Nanobody design against a Hymenobacter SUKH-3 domain protein

The starting design is a 118-residue nanobody (VHH) that sits across several strands and neighbouring loops of its target, a SUKH-3 domain-containing protein from Hymenobacter. All structures and binding effects described here are computed, and none has been measured.

Target sequence: MQEIPNSALGCRFSPLTEDCLRKAGWHAGRKVLTLKYRAYLSFYERYSWFPEVAAFLGEFGDLTIKFKQDEGGSDTLNTHACDASAGVDVSWIQEDYARRIGHSQFCVIGTAFSNHLLLFMDGAGRVYGGFDDYLCYIAEDGTKAIERICTNQPVQEIS

Starting design: QVQLVQSGGGLVQAGGSLRLSCAASVRLSDILLMGWYRQAPGKQRELVADINRNGIPYYADSGKGRFTISRDNAKNTVYLQMNRLKPEDTAVYYCHALVHNPSLELAWGQGTQVTVSS

The two are predicted to dock like this:
């Protein structure tokens, strides 16, 4: 007998990830105003602004999501995107990471792993992670990125 | 899962020095970032220093100029040399490491007490 994963049943999140989200203050139908994100990220920090980023931050912005690692402690996924952007230089993303990914259309959306890994999204909604010279592809959209980080799924390093 | 085993620490008079060690169960080349947080009683855990996989260190203001972080790839060990210690450096010091293999993981050591008497 095959088990059908939650994603095949139309659920966006596994029960474990949904519990992490709800404990962080998320609920289905959550909406926050995105004008502050656009003002800071696009006009002040000069990131590209996309409908995908607006949709993601409008539902998931300003959360500190705690998740368990396999045999021990917990860690965090942080969607305070303005705070995340304030800690990095936009030109670093647009120069090194953009060259390795092959385009330069990104916006910061948060951090992960005690704020060590920068999270950013492109115009297609794809989510990447970066830390100094380390760069990885995480998921094809923000919902899948949350699920994969919270459930410790593999990521693909970009050389 | 990556294991971090700490050693060093103890009691020292103000102005003294200590060296903390943290040995990893994986090669340091597989570790993106390794370093130290500390936590004093009743306070939040705060970053002290870390060093990335290219050997570039970062120091929080509290220890800048007094602390030095270094790596020994042959021993899979990172060291924190703490000089001119002050009573406010008293804390439990935790080693940490960010690893990719094949998922991302942030690992923590067991903690080492550092006590600086006046």
């Amino acid at each position: 007998m095959q088990e059908i994963p939650n994603s095949a049943l139309g659920c966006r999140f596994s029960p474990l990830t949904e519990d992490c989200l709800r404990k962080a203050g998320w609920h289905a139908g959550r909406k926050v105003l995105t004008l502050k994100y656009r003002a800071y990220l696009s006009f002040y920090e000069r990131y590209s602004w996309f409908p995908e980023v607006a949709a993601f931050l409008g539902e998931f912005g300003d959360l500190t999501i705690k998740f368990k690692q396999d045999e021990g402690g917990s860690d965090t996924l942080n969607t305070h995107a303005c705070d995340a952007s304030a800690g990095v230089d936009v030109s670093w993303i647009q120069e090194d990471y953009a060259r390795r990914i092959g385009h330069s259309q990104f916006c910061v959306i948060g951090t992960a792993f005690s704020n060590h890994l920068l999270l950013f999204m492109d115009g297609a909604g794809r989510v990447y992670g970066g830390f100094d010279d380390y760069l990885c592809y995480i998921a094809e959209d923000g919902t899948k990125a949350i699920e994969r980080i919270c459930t410790n799924q593999p990521v693909q390093e970009i050389s | 899962q990556v294991q971090l085993v700490q050693s060093g620490g103890g009691l020292v008079q103000a102005g003294g020095s200590l060296r903390l060690s943290c040995a990893a169960s994986v090669r340091l080349s597989d570790i993106l970032l390794m370093g130290w947080y500390r936590q004093a009683p009743g306070k939040q855990r705060e970053l002290v220093a870390d060093i990335n996989r290219n050997g570039i260190p970062y120091y929080a203001d509290s220890g800048k100029g007094r602390f030095t972080i270094s790596r020994d790839n042959a021993k899979n060990t990172v060291y924190l040399q703490m000089n001119r210690l002050k009573p406010e450096d008293t804390a439990v010091y935790y080693c940490h490491a960010l690893v990719h293999n094949p998922s991302l993981e942030l690992a923590w050591g067991q903690g080492t007490q550092v006590t600086v008497s006046s």

Residues are numbered sequentially along each chain, not by an antibody scheme. In CDR1, Leu32 lies against target Tyr134, and Leu33 against target His116 and Phe131. CDR2 faces an acidic patch: Asn52 and Asn54 hydrogen-bond to target Asp132 and Asp133 respectively, while Arg53 forms salt bridges with target Asp133 and Glu157. CDR3 covers target Phe113, Tyr134 and Val155 and reaches target Gln69 and Asp75. From the framework, Gln1 touches target Glu71 and Tyr37 hydrogen-bonds to target His116. Each step edits the current lead, the best design up to that point, and is compared with it.

Step 1. With lysine in place of Arg53 in CDR2, the design ranks far lower. Arginine bridges target Asp133 and Glu157 and rests against target Tyr134, whereas the lysine variant cannot be placed reliably on the target. Lysine keeps the positive charge, so the likely loss is the broad, flat guanidinium group, which can span neighbouring carboxylates and lie against a ring.

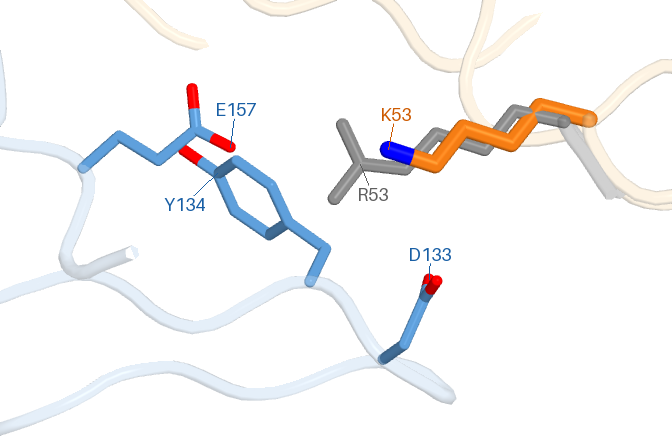
Lysine in place of binder Arg53 near target Asp133, Tyr134 and Glu157, with the old side chain gray, the new one orange and target residues blue. Each close-up shows one of several predicted models, with close polar atoms joined by dashes; the discussion ignores those that don't recur across predictions.

Step 2. Glutamine in place of His100 in CDR3 is predicted to bind better and becomes the current lead. It keeps histidine's hydrogen bonds to target Tyr134 and the target Val155 backbone, but gives up close packing with target Tyr134 and Glu157. Elsewhere, binder His96 gains a hydrogen bond to target His116, Leu98 reaches target Phe131 and Glu105 touches target Glu71, while Pro102 loses its backbone bond to target Val155. The flexible amide may let the loop settle more favorably.

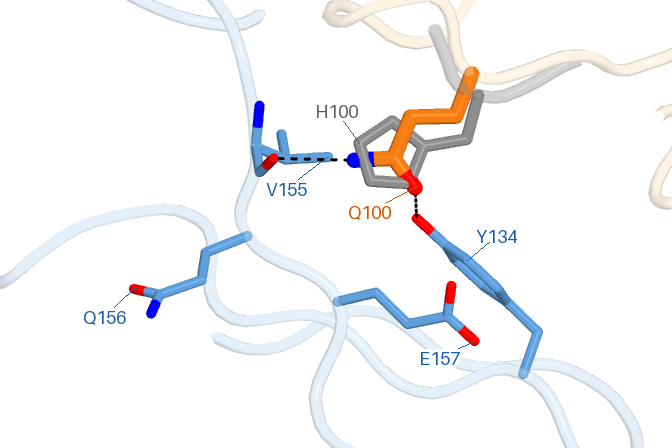
Glutamine in place of binder His100, with target Tyr134, Val155 and Glu157.

Step 3. Proline in place of Ser103 in CDR3 underperforms in silico. Both residues touch target Asn152. Binder Gln100 gains contact with target Tyr134, but His96 loses its hydrogen bond to target His116. The local contacts offer no clear explanation for the drop.

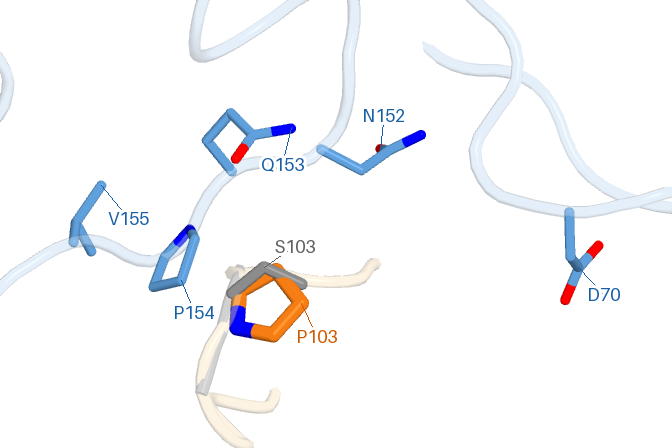
Proline in place of binder Ser103, with target Asn152, Gln153 and Pro154.

Step 4. Lysine in place of Arg53, now alongside Gln100, again has a far lower predicted affinity. No dependable binding mode replaces the one in which arginine pairs with target Asp133 and Glu157. The repeat strengthens the inference that charge alone is insufficient here.

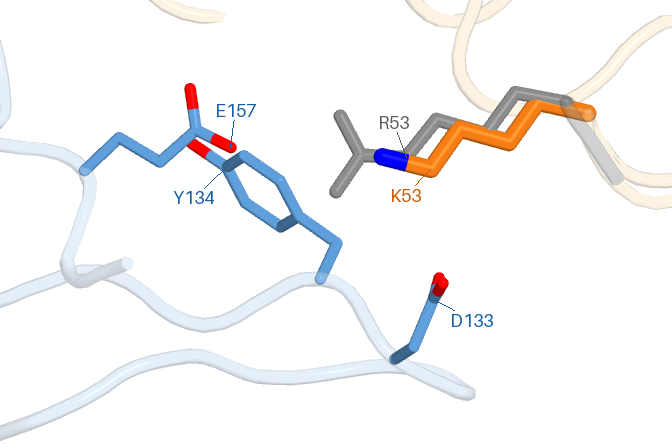
Lysine in place of binder Arg53, with target Asp133, Tyr134 and Glu157.

Step 5. Glutamate in place of Leu32, methionine in place of Arg53 and tyrosine in place of Leu98 together rank far lower. The model cannot settle on a complex. In the current lead, Leu32 covers target Phe131 and Tyr134, and Leu98 covers target Phe113 and Phe131. The edits put charge and bulk against these rings and remove the charge behind Arg53's salt bridges; any of them could be responsible.

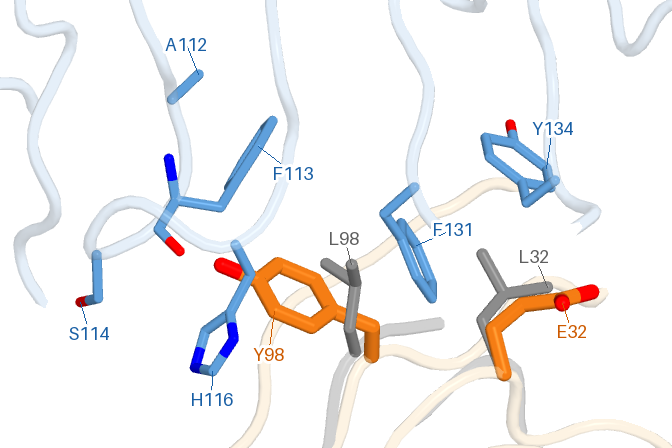
Tyrosine in place of binder Leu98 and glutamate in place of Leu32, laid onto the earlier pose near target Phe113, Phe131 and Tyr134.

Step 6. Proline in place of Leu98 in CDR3 is far inferior by the score. Leucine's contacts with target Phe113 and Phe131 give way to an uncertain placement of the whole binder. Proline has less reach and restricts the backbone, so it may both uncover these rings and distort the loop.

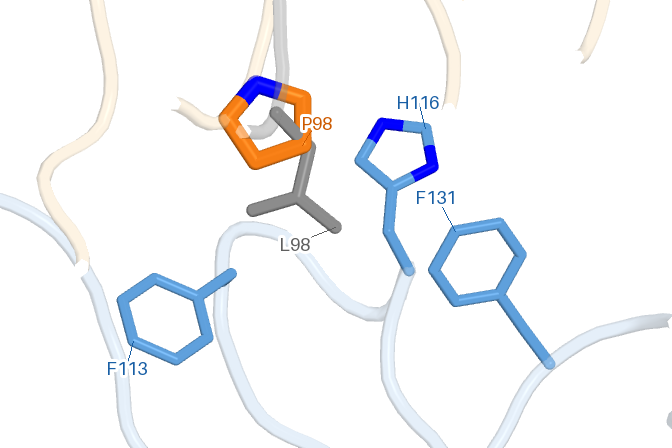
Proline in place of binder Leu98, laid onto the earlier pose near target Phe113, His116 and Phe131.

Step 7. Serine in place of Asn54 in CDR2 leaves the ranking about level, and the current lead stays. The hydroxyl takes over the amide's hydrogen bond to target Asp133, though binder Glu105 loses touch with target Glu71. Either small polar donor appears to serve.

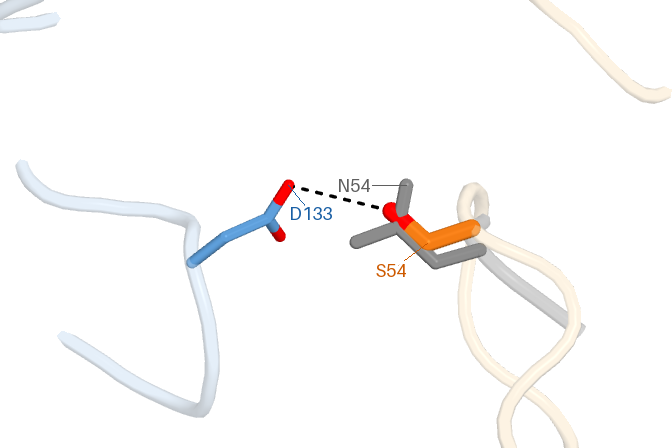
Serine in place of binder Asn54, with target Asp133.

Step 8. With glutamine in place of Leu106 in CDR3, predicted affinity is lower. Glutamine adds hydrogen bonds to target Asp75 and Ser114 and still touches target Phe113, but leucine's contact with target His116 and its backbone bond to target Gln69 disappear. Binder Tyr37 and His96 also lose interactions around target His116. The new polar bonds apparently fail to repay the disruption.

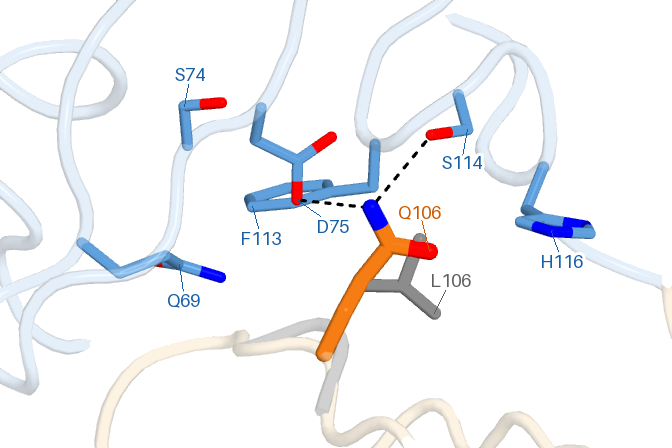
Glutamine in place of binder Leu106, with target Gln69, Asp75, Phe113, Ser114 and His116.

Step 9. Combining glutamate in place of Asn52, alanine in place of Leu104 and proline in place of Glu105 gives a design predicted to bind far worse. Its position on the target is unresolved. Glutamate brings negative charge to where Asn52 bonds with target Asp132, and alanine shrinks the side chain covering target Phe113, Tyr134 and Val155. Proline removes a like charge near target Glu71 but stiffens CDR3. These effects cannot be separated.

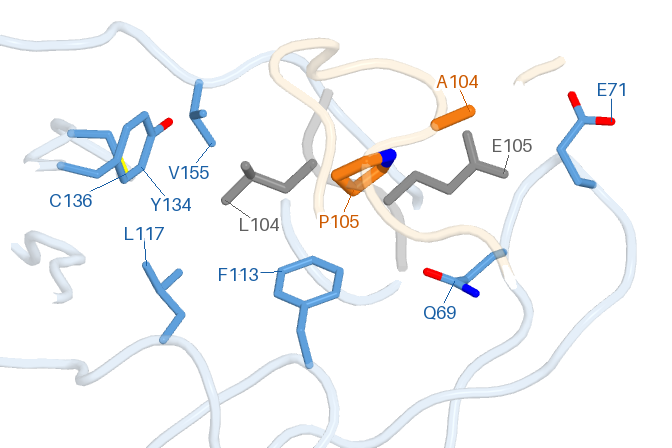
Alanine in place of binder Leu104 and proline in place of Glu105, laid onto the earlier pose near target Glu71, Phe113, Tyr134 and Val155.

Step 10. Leucine in place of Pro102 in CDR3 underperforms by a wide margin in silico. Proline sits against target Pro154, and with leucine no convincing complex emerges. The larger, branched side chain may not fit where the loop runs close to the target.

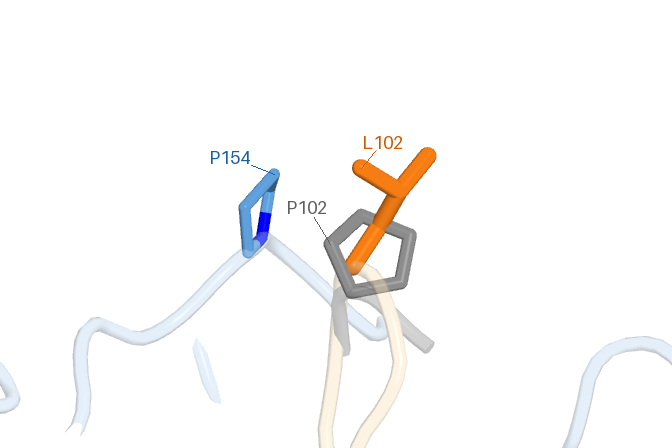
Leucine in place of binder Pro102, with target Pro154.

Step 11. Lysine in place of Leu33, arginine in place of Ile56 and glycine in place of Pro102 together rank far higher, and all carry forward in the current lead. Lys33 keeps leucine's contacts with target His116 and Phe131 and adds a hydrogen bond to that histidine. Arg56 forms a salt bridge with target Asp132, where isoleucine had no lasting contact. Gly102 trades contact with target Pro154 for a backbone-to-backbone hydrogen bond with target Val155. Binder His96 loses its bond to target His116, and Leu106 leaves target Phe113. This step alone cannot apportion the gain.

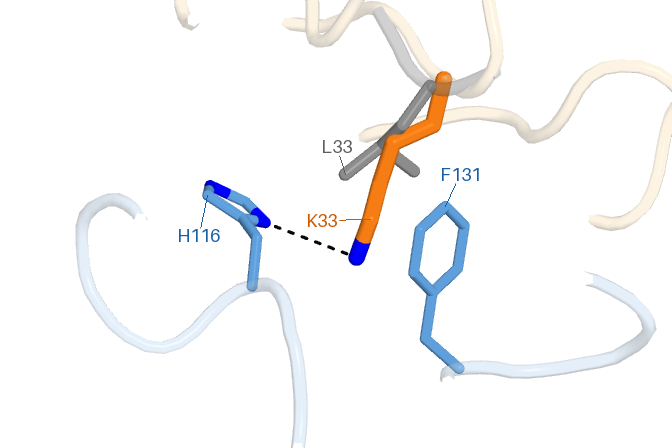
Lysine in place of binder Leu33, with target His116 and Phe131.

Step 12. Proline in place of Ser103, this time next to Gly102, ranks about the same and is not kept. It retains contact with target Asn152 and adds target Pro154, while binder Glu105 slips away from target Glu71. Set beside step 3, this suggests that proline's cost depends on the surrounding design.

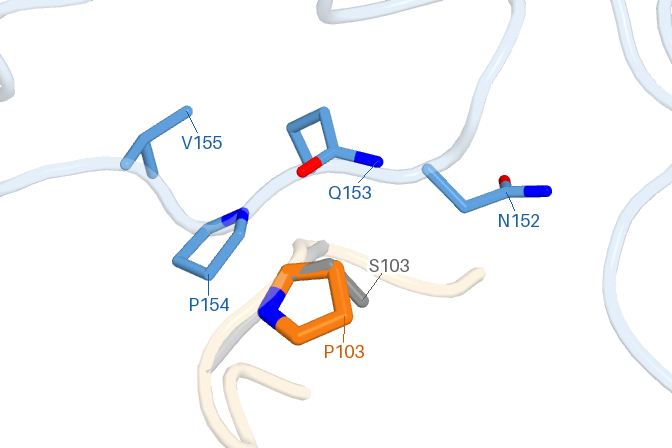
Proline in place of binder Ser103, with target Asn152, Pro154 and Val155.

Step 13. Predicted affinity is far lower with glutamine in place of Leu104 in CDR3. Glutamine still touches target Phe113 and Val155, but swaps nonpolar contact with target Tyr134 for a hydrogen bond. Binder Arg53 loses its salt bridge to target Asp133, and Gln100 its bond to the target Val155 backbone. A polar amide probably suits this hydrophobic patch poorly and unsettles nearby interactions.

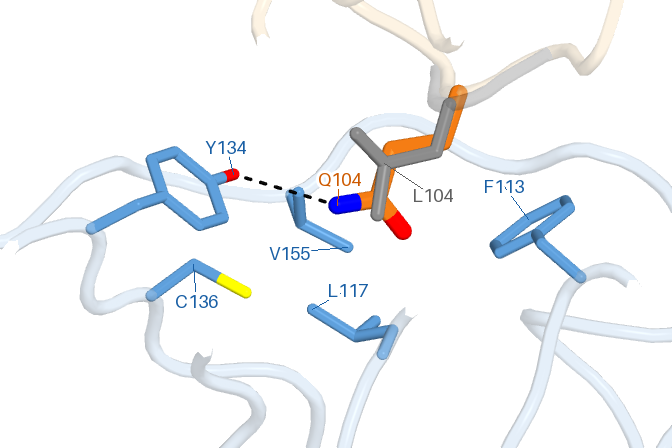
Glutamine in place of binder Leu104, with target Phe113, Leu117, Tyr134 and Val155.

Step 14. A design with isoleucine in place of Leu32, proline in place of Lys33 and tyrosine in place of Leu106 is far inferior by the score. Ile32 preserves leucine's contacts. Pro33 still touches target Phe131 but loses target His116, while Tyr106 hydrogen-bonds to that histidine and adds contact with target Phe113 and Ser114. Binder Arg53 parts from target Asp133, Leu98 from target Phe131 and Ser103 from target Asn152. Losing the lysine is a plausible cause, though it is not isolated here.

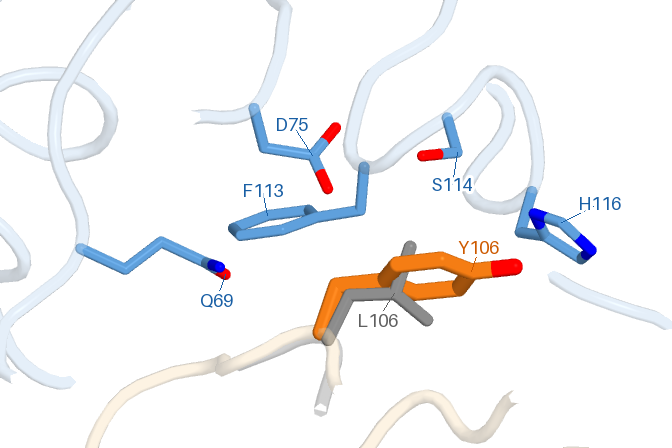
Tyrosine in place of binder Leu106, with target Gln69, Asp75, Phe113, Ser114 and His116.

Step 15. Leucine in place of Lys33, restoring the starting CDR1 residue, is predicted to bind far worse. Contacts with target His116 and Phe131 remain, but the hydrogen bond to the histidine goes. This isolates Lys33 as important to the current lead, probably because it combines a nonpolar stem with a hydrogen-bonding tip.

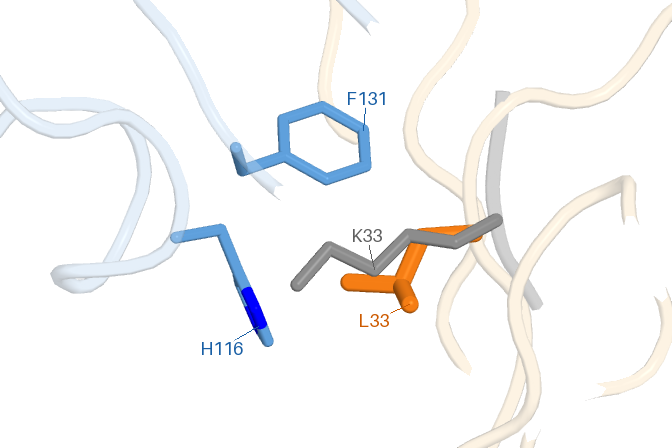
Leucine in place of binder Lys33, with target His116 and Phe131.

Step 16. Glutamine in place of Glu105 in CDR3 outperforms the current lead in silico and replaces it. The amide stays against target Glu71 and adds a hydrogen bond to its backbone, and binder Gln1 gains a backbone hydrogen bond to the same residue. The edit likely relieves repulsion between carboxylates while supplying a donor of similar size.

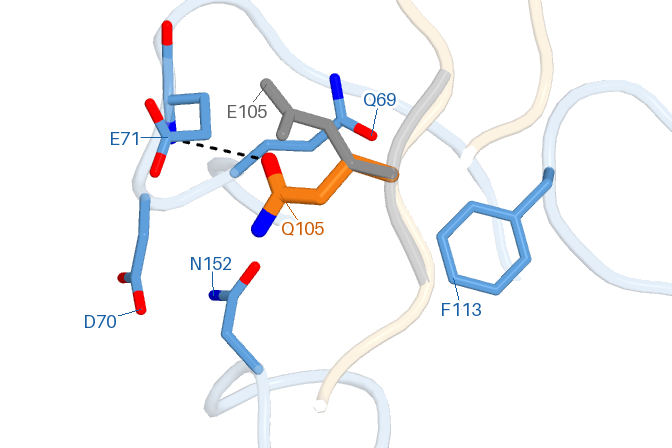
Glutamine in place of binder Glu105, with target Gln69, Asp70 and Glu71.

The best design overall comes from step 16 and carries Lys33, Arg56, Gln100, Gly102 and Gln105. It ranks far higher than the start, with a confidently predicted interface. The Arg56 salt bridge is not among its steady contacts, so that edit's contribution remains uncertain.

Final design: QVQLVQSGGGLVQAGGSLRLSCAASVRLSDILKMGWYRQAPGKQRELVADINRNGRPYYADSGKGRFTISRDNAKNTVYLQMNRLKPEDTAVYYCHALVQNGSLQLAWGQGTQVTVSS

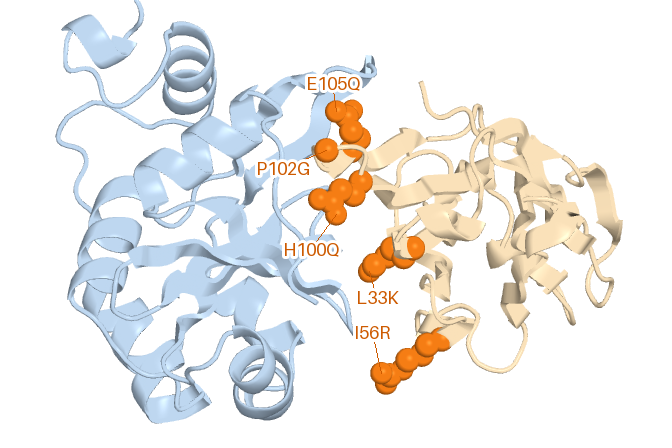
The whole final complex, with the target pale blue, the binder pale orange and side chains that differ from the start as orange spheres.

The predictions favor a binder with a nonpolar center and well-matched polar residues around it. Leucines at binder positions 32, 98 and 104 cover the patch formed by target Phe113, Leu117, Phe131, Tyr134 and Val155, while Leu106 lies by target Asp75 and His116 and bonds through its backbone to target Gln69. Target His116 favors lysine at binder position 33. The target's acidic patch favors arginine at binder position 53, flanked by neutral donors: asparagine at 52 and asparagine or serine at 54. Glutamine suits binder position 100, facing target Tyr134 and Val155, and position 105, facing target Glu71. Glycine at 102 allows a backbone bond to target Val155, although it is never tested alone.

The predictions argue against lysine at binder position 53, leucine at 33 or 102, proline at 98, glutamine at 104 or 106, and a negative charge beside target Glu71; proline at 103 brings no gain. An added hydrogen bond tends to be favored when it preserves the existing packing, and disfavored when it displaces it.